# Substitutions in a nanobody against a Bacteroidota carrier domain-containing protein

Target sequence: MEQNEIIAQLRTTLYDVKPQISAAIGNADNFRDDWGLDSLELVEFVARIEQSFKILIPDKDLKELYSLNATAAYLHSKMIVV

Starting nanobody: QVQLQESGGGLVQAGGSLRLTCALSERTEDFFFLGWFRQPPGKEREFVASLFWLFGDTHYTDSVKGRFTISRDNAENTLYLQMNSLKTEDTAVYYCAALTSRRNLRLRSPYYWGQGTQVTVSS

Here is the predicted structure of the unmutated complex.
Amino acid sequence: MEQNEIIAQLRTTLYDVKPQISAAIGNADNFRDDWGLDSLELVEFVARIEQSFKILIPDKDLKELYSLNATAAYLHSKMIVV
Amino acid sequence: QVQLQESGGGLVQAGGSLRLTCALSERTEDFFFLGWFRQPPGKEREFVASLFWLFGDTHYTDSVKGRFTISRDNAENTLYLQMNSLKTEDTAVYYCAALTSRRNLRLRSPYYWGQGTQVTVSS
């Protein structure tokens, strides 16, 4: 799955959680620092990602998911291509 | 086993202040959620304040916003509730609570609880 396709899916998922930022947020923007995403909103975003991509994300990895770009890179690294 | 112990409760006049302390047997950093709940006389236990590991952000029930502050001291494995401008309706048994994983936010029984400390606010 290409980086751009992952980011597009992440924007759709983010709309379900915080629609006011999903179209306006830049790919490198920080969810918390630039757009005010709180812990509960990130937890919901991650739960929806786990359902969509059929993966489990450990709590310790949540701080790696700080932007669309960082989240897409994380997901790319965790997907199995075999 | 995770253990939580509250202290600092007591009798105080309305308008006064108290600081509740919760000692944890594990590091405060090991919990996804740390929080305070209270049970007023004859009522169900209700949410008061929370502190999340993820961003360090805090949340408060509306009736305590601006008066209560949740905080932690990671070096002492301690959670605090600073209660200012106390009102008679703040009278309750106060419980600290902890949760090890975000996945348990949706489950009804996985919280670790202290035994509670009584706060009584007199007019």

The target, a carrier domain-containing protein from Bacteroidota, offers a mostly helical site. Hydrophobic Leu40, Leu42, Val43 and Leu62 lie alongside polar Ser39 and acidic Asp38, Glu50 and Asp59. Every structure and binding verdict here is computed, not measured.

Numbering is sequential along each chain, rather than by an antibody scheme. Substitutions are always in the binder, and each candidate is compared with the template, the best design so far.

## L54H/D57G

In CDR2, Leu54 packs against target Ser39, Leu42 and Leu62, while Asp57 hydrogen-bonds to target Ser39. How does L54H/D57G alter recognition of the target?

Prediction: Recognition worsens sharply, and no reliable pose emerges. Histidine may be too polar for the leucine patch, and glycine has no side chain for hydrogen bonding.

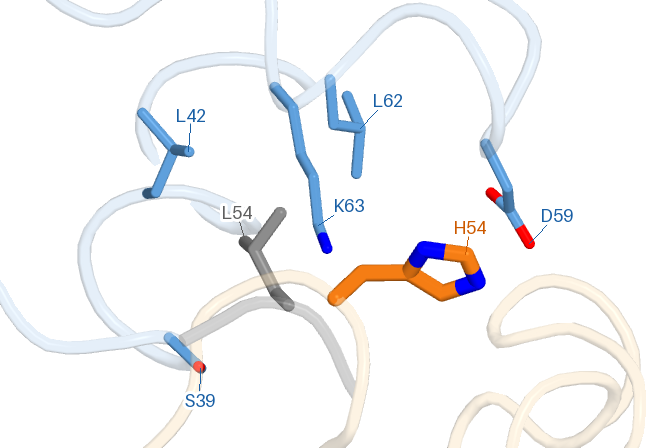
L54H (old side chain gray, new orange) is overlaid on the earlier design's pose near target Ser39, Leu42 and Leu62 (blue). In every panel, a dashed line is a polar contact in that particular model; a bond that most other predictions lack is treated as absent in the text.

## T100R/R106G

In CDR3, Thr100 grazes target Asp59, and Arg106 forms a salt bridge with target Glu44. Does T100R/R106G make a better or a worse binder?

Prediction: A better binder, which becomes the template. Arg100 still only grazes Asp59, and Gly106 makes no lasting contact. The salt bridge appears dispensable, but the contacts do not explain the gain.

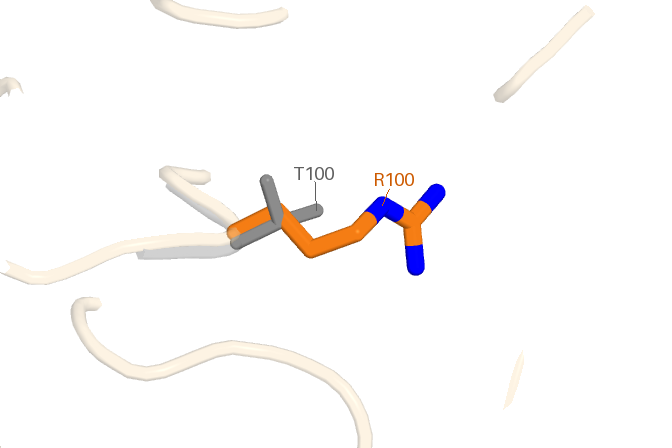
T100R is shown with no target residue near enough to draw.

## F52L/R103S

Phe52 in CDR2 rests on target Ser39 and Leu40. Arg103 in CDR3 pairs with target Glu50 and hydrogen-bonds to the Ile57 backbone. Is F52L/R103S stronger or weaker than the template?

Prediction: Much weaker, with no dependable pose. Leucine stays hydrophobic, whereas serine is probably too short to reach arginine's partners, though neither change is tested alone.

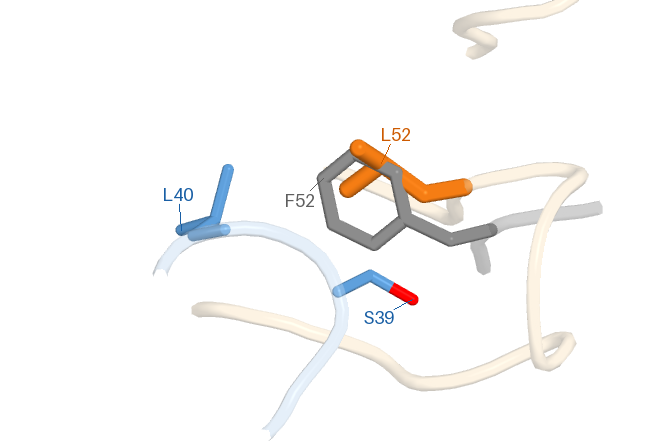
F52L is shown beside target Ser39 and Leu40.

## F52R/L54Q

Phe52 and Leu54 together cover target Ser39, Leu40, Leu42 and Leu62. What does F52R/L54Q do to recognition?

Prediction: Recognition deteriorates greatly, leaving the pose uncertain. Burying a charge and an amide against these leucines is likely to be costly.

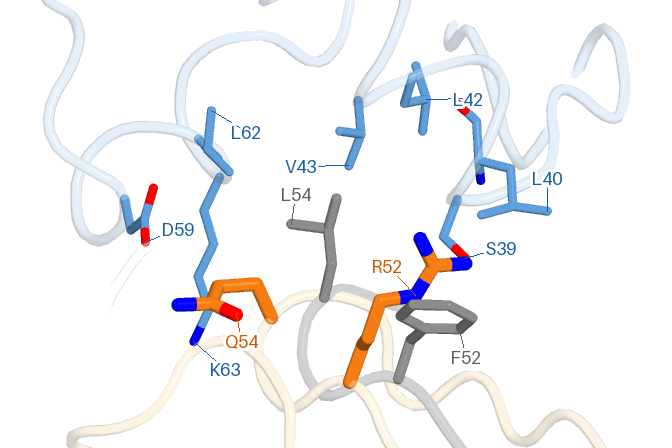
F52R and L54Q are shown near target Ser39, Leu40, Leu42 and Leu62.

## L54I/F55P

Leu54 lies on target Leu42 and Leu62. Its neighbour Phe55 packs on target Arg32, Asp38, Ser39 and Leu42, with a backbone hydrogen bond to Ser39. Would you expect L54I/F55P to give a better or a worse binder?

Prediction: A far worse binder, without a convincing pose. Proline removes both the aromatic ring and the backbone NH, and isoleucine's branching may also fit poorly.

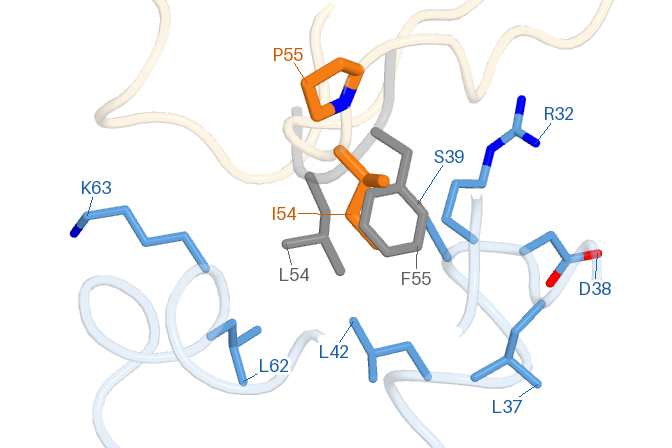
L54I and F55P are shown with target Arg32, Asp38, Ser39, Leu42 and Leu62.

## F33L/R102F

Phe33 in CDR1 has no steady target contact. Arg102 in CDR3 packs on target Val43, Asp59 and Leu62, forms salt bridges with Glu50 and Asp59, and hydrogen-bonds to the Ile57 backbone. Is F33L/R102F the stronger or the weaker binder?

Prediction: Stronger, and both substitutions carry forward. Phe102 gives up the salt bridges and the Ile57 bond, but keeps the packing and a backbone hydrogen bond to Asp59, and adds target Val46. Binder Trp53 gains contact with target Leu62, binder His59 leaves target Asp38, and Leu33 stays off the interface. The ring plausibly suits this valine and leucine patch, although Leu33 may contribute indirectly.

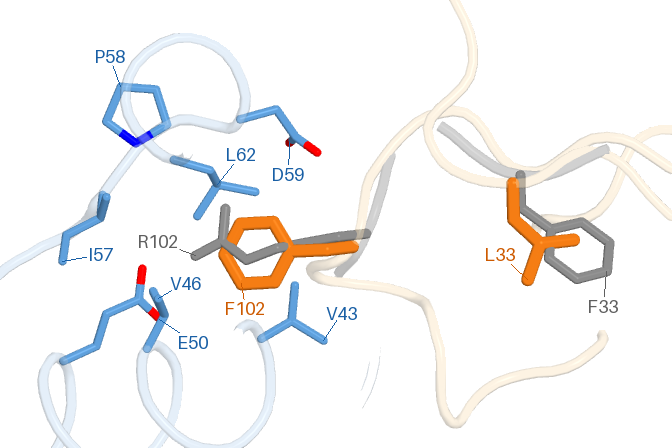
R102F and F33L are shown with target Val43, Val46, Asp59 and Leu62.

## F52I/S109D

Phe52 contacts target Ser39 and Leu40, while Ser109 in CDR3 has no regular partner on the target. How does recognition respond to F52I/S109D?

Prediction: Recognition worsens greatly. Ile52 touches the same residues and Asp109 makes no steady contact, so the contacts leave the drop unexplained.

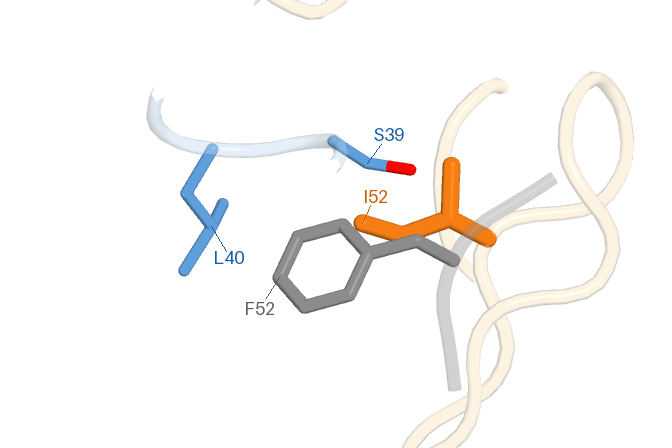
F52I is shown against target Ser39 and Leu40.

## R103H/S109D

Arg103 engages target Glu50 and the Ile57 backbone, while Ser109 stays clear of the target. Does R103H/S109D leave the binder better or worse?

Prediction: Better, making this the template. His103 hydrogen-bonds to Glu50, keeps the Ile57 bond and adds packing on target Leu56, so its ring seems to serve both polar and nonpolar neighbours. Asp109 again makes no steady contact, and its presence here points to Ile52 as the previous candidate's problem.

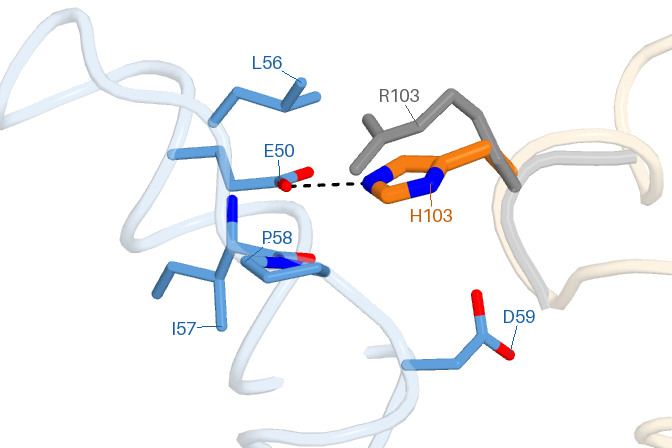
R103H is shown with target Glu50, Leu56 and Ile57.

## F55K/D57E/F102Y

Phe55 spans target Arg32, Asp38, Ser39 and Leu42. Asp57 hydrogen-bonds to target Ser39, and Phe102 covers target Val43, Val46 and Leu62. Is F55K/D57E/F102Y stronger or weaker than the template?

Prediction: Far weaker, with no trustworthy pose. Lysine brings a positive charge toward Arg32, glutamate may overreach Ser39, and tyrosine adds a hydroxyl to a largely hydrophobic patch. Any could be responsible.

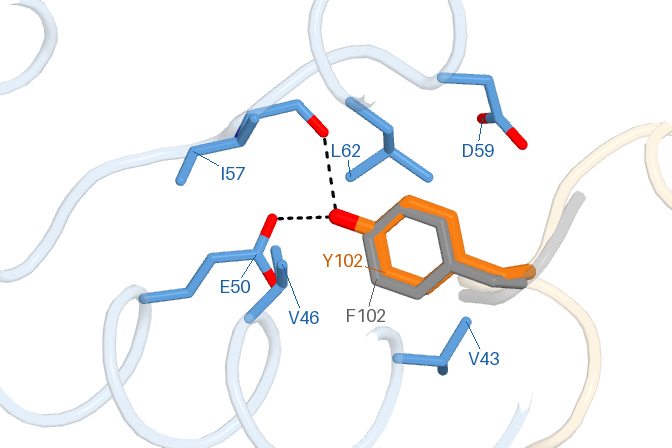
F102Y is shown near target Val43, Val46 and Leu62.

## D57H/F102L

Asp57 bonds to target Ser39 but sits near the like charge of target Asp38. Phe102 lies across target Val43, Val46 and Leu62. How does D57H/F102L change recognition?

Prediction: Recognition falls steeply, and the pose is unresolved. Any relief of charge repulsion may be outweighed by disturbed Ser39 bonds or by leucine's smaller surface.

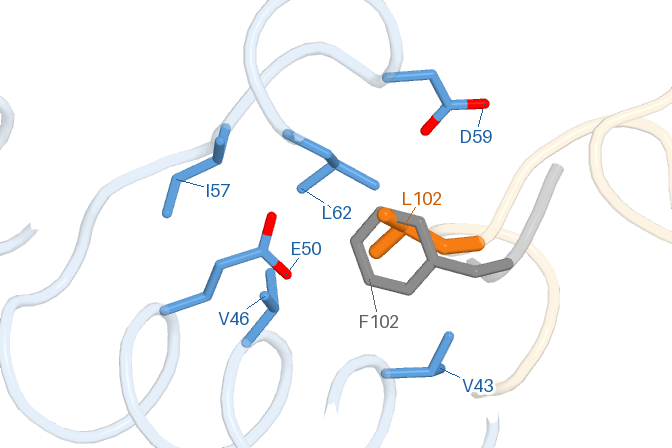
F102L is shown with target Val43, Val46 and Leu62.

## F52L/N104G/P110L

Phe52 packs on target Ser39 and Leu40, while Asn104 and Pro110 in CDR3 have no lasting target contacts. Could F52L/N104G/P110L turn this into a better or a worse binder?

Prediction: A better binder, and all three substitutions join the template. Leu52 keeps both contacts, while Gly104 and Leu110 gain none, so the contacts do not account for the improvement. The CDR3 changes might help the loop settle. Leucine's acceptance here also casts suspicion on Ser103 in F52L/R103S.

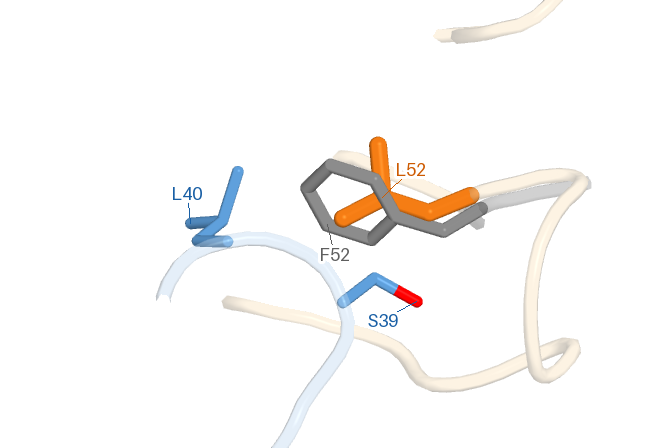
F52L is shown next to target Ser39 and Leu40.

## L52S/F102L

Leu52 rests on target Ser39 and Leu40, and Phe102 on target Val43, Val46 and Leu62. Is L52S/F102L stronger or weaker than the template?

Prediction: Much weaker, with no reliable placement. Both side chains shrink, which probably thins the hydrophobic packing in two places.

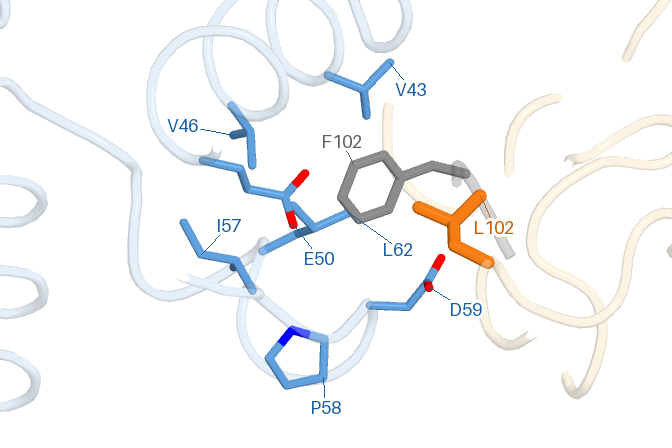
F102L is overlaid on the earlier design's pose near target Val43, Val46 and Leu62.

## F32L/H103K

Phe32 in CDR1 packs on target Val43, while His103 engages target Glu50, Leu56 and Ile57. What happens to recognition with F32L/H103K?

Prediction: Recognition worsens severely, and no clear pose forms. Leucine may cover Val43 less well. Lysine could pair with Glu50, but may not reproduce the several contacts that flat histidine and arginine groups make.

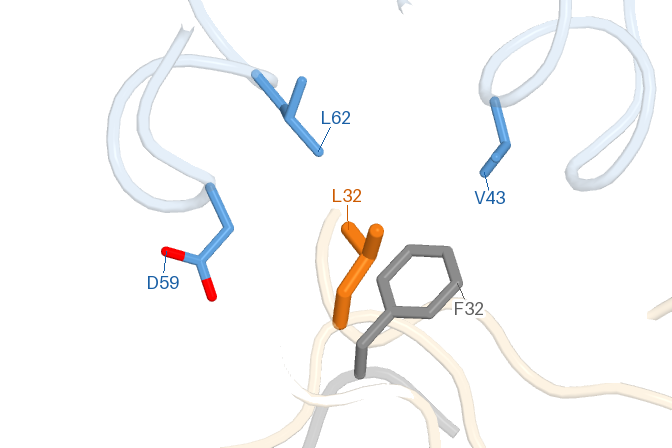
F32L is shown with target Val43, Asp59 and Leu62.

## F32L/F55S/F102M

Phe32 touches target Val43, Phe55 stretches from target Arg32 to Leu42, and Phe102 covers target Val43, Val46 and Leu62. Does F32L/F55S/F102M yield a better or a worse binder?

Prediction: A far worse binder, lacking a credible pose. Removing three aromatic rings likely costs too much packing, though their separate shares are unknown.

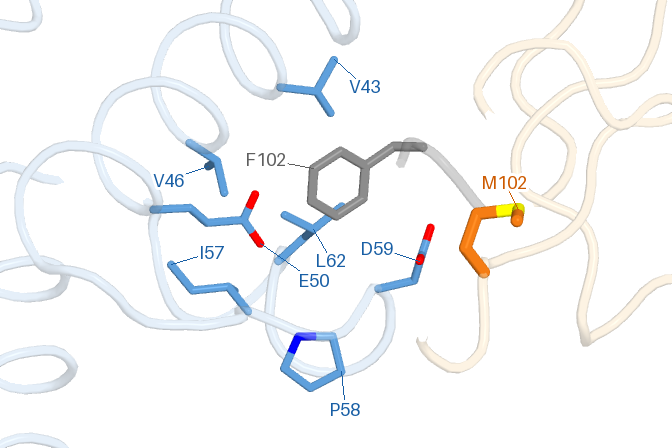
F102M is overlaid on the earlier design's pose near target Val43, Val46 and Leu62.

## F32W/R100N

Phe32 lies against target Val43, and Arg100 only brushes target Asp59. Is F32W/R100N stronger or weaker than the template?

Prediction: Much weaker. Trp32 and Asn100 keep the same contacts, so these offer no explanation. Tryptophan's bulk or the loss of positive charge near an acidic surface might matter.

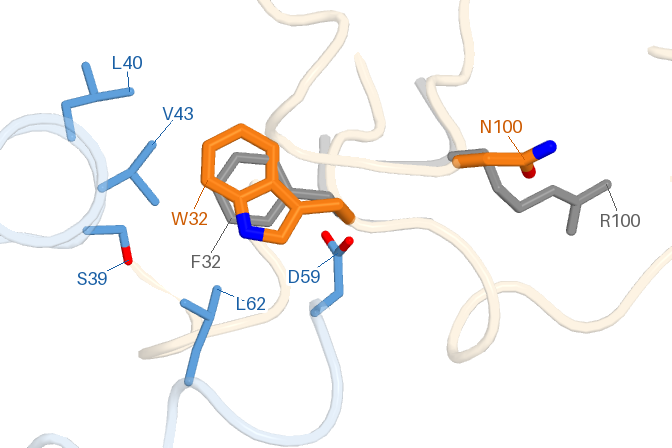
F32W and R100N are shown near target Val43 and Asp59.

## F32L/L52V

Phe32 packs on target Val43, and Leu52 on target Ser39 and Leu40. How does F32L/L52V affect recognition?

Prediction: Recognition declines sharply, with the pose in doubt. Leucine may underfill the space at 32. Valine, like isoleucine, branches next to the backbone, a shape that position 52 may tolerate poorly.

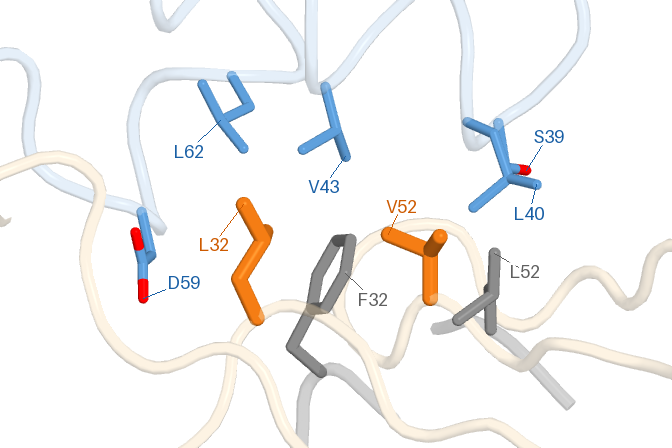
F32L and L52V are shown with target Ser39, Leu40 and Val43.

## What this target wants from a binder

The best design is the F52L/N104G/P110L candidate, which also inherits T100R/R106G, F33L/R102F and R103H/S109D. It is predicted to bind far better than the starting nanobody, with a confidently modelled interface.

Final sequence: QVQLQESGGGLVQAGGSLRLTCALSERTEDFFLLGWFRQPPGKEREFVASLLWLFGDTHYTDSVKGRFTISRDNAENTLYLQMNSLKTEDTAVYYCAALRSFHGLGLRDLYYWGQGTQVTVSS

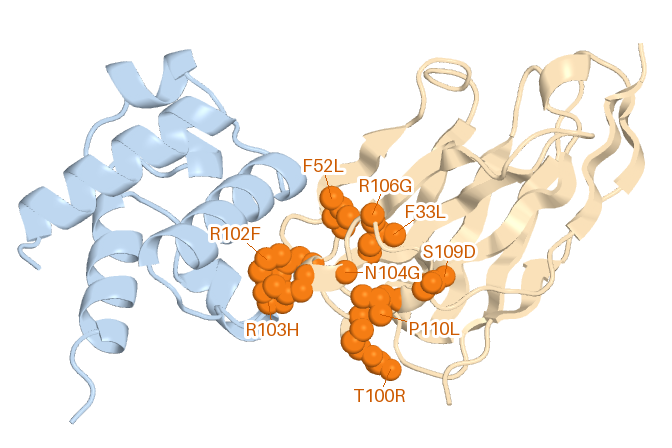
The final complex shows the target in pale blue, the binder in pale orange and side chains that differ from the start as orange spheres.

In CDR2, the predictions favor leucine or phenylalanine at 52 against target Leu40, Leu54 against target Leu42 and Leu62, and Phe55 with its backbone free to hydrogen-bond. They also favor keeping Asp57 for its bonds to target Ser39, despite nearby Asp38. Binder Trp53, His59 and Ser101 add contacts but are never varied.

In CDR1 and CDR3, they favor phenylalanines at 32 and 102 over the patch around target Val43. Position 103 appears to need a flat hydrogen-bonding group, preferably histidine, that reaches target Glu50 and the Ile57 backbone. Salt bridges seem optional on this acidic target.

Since substitutions always come in groups, these preferences are inferences. The predictions argue against polar residues at 52 and 54, branching next to the backbone at either position, serine or lysine at 103, and replacing the phenylalanines at 32, 55 and 102.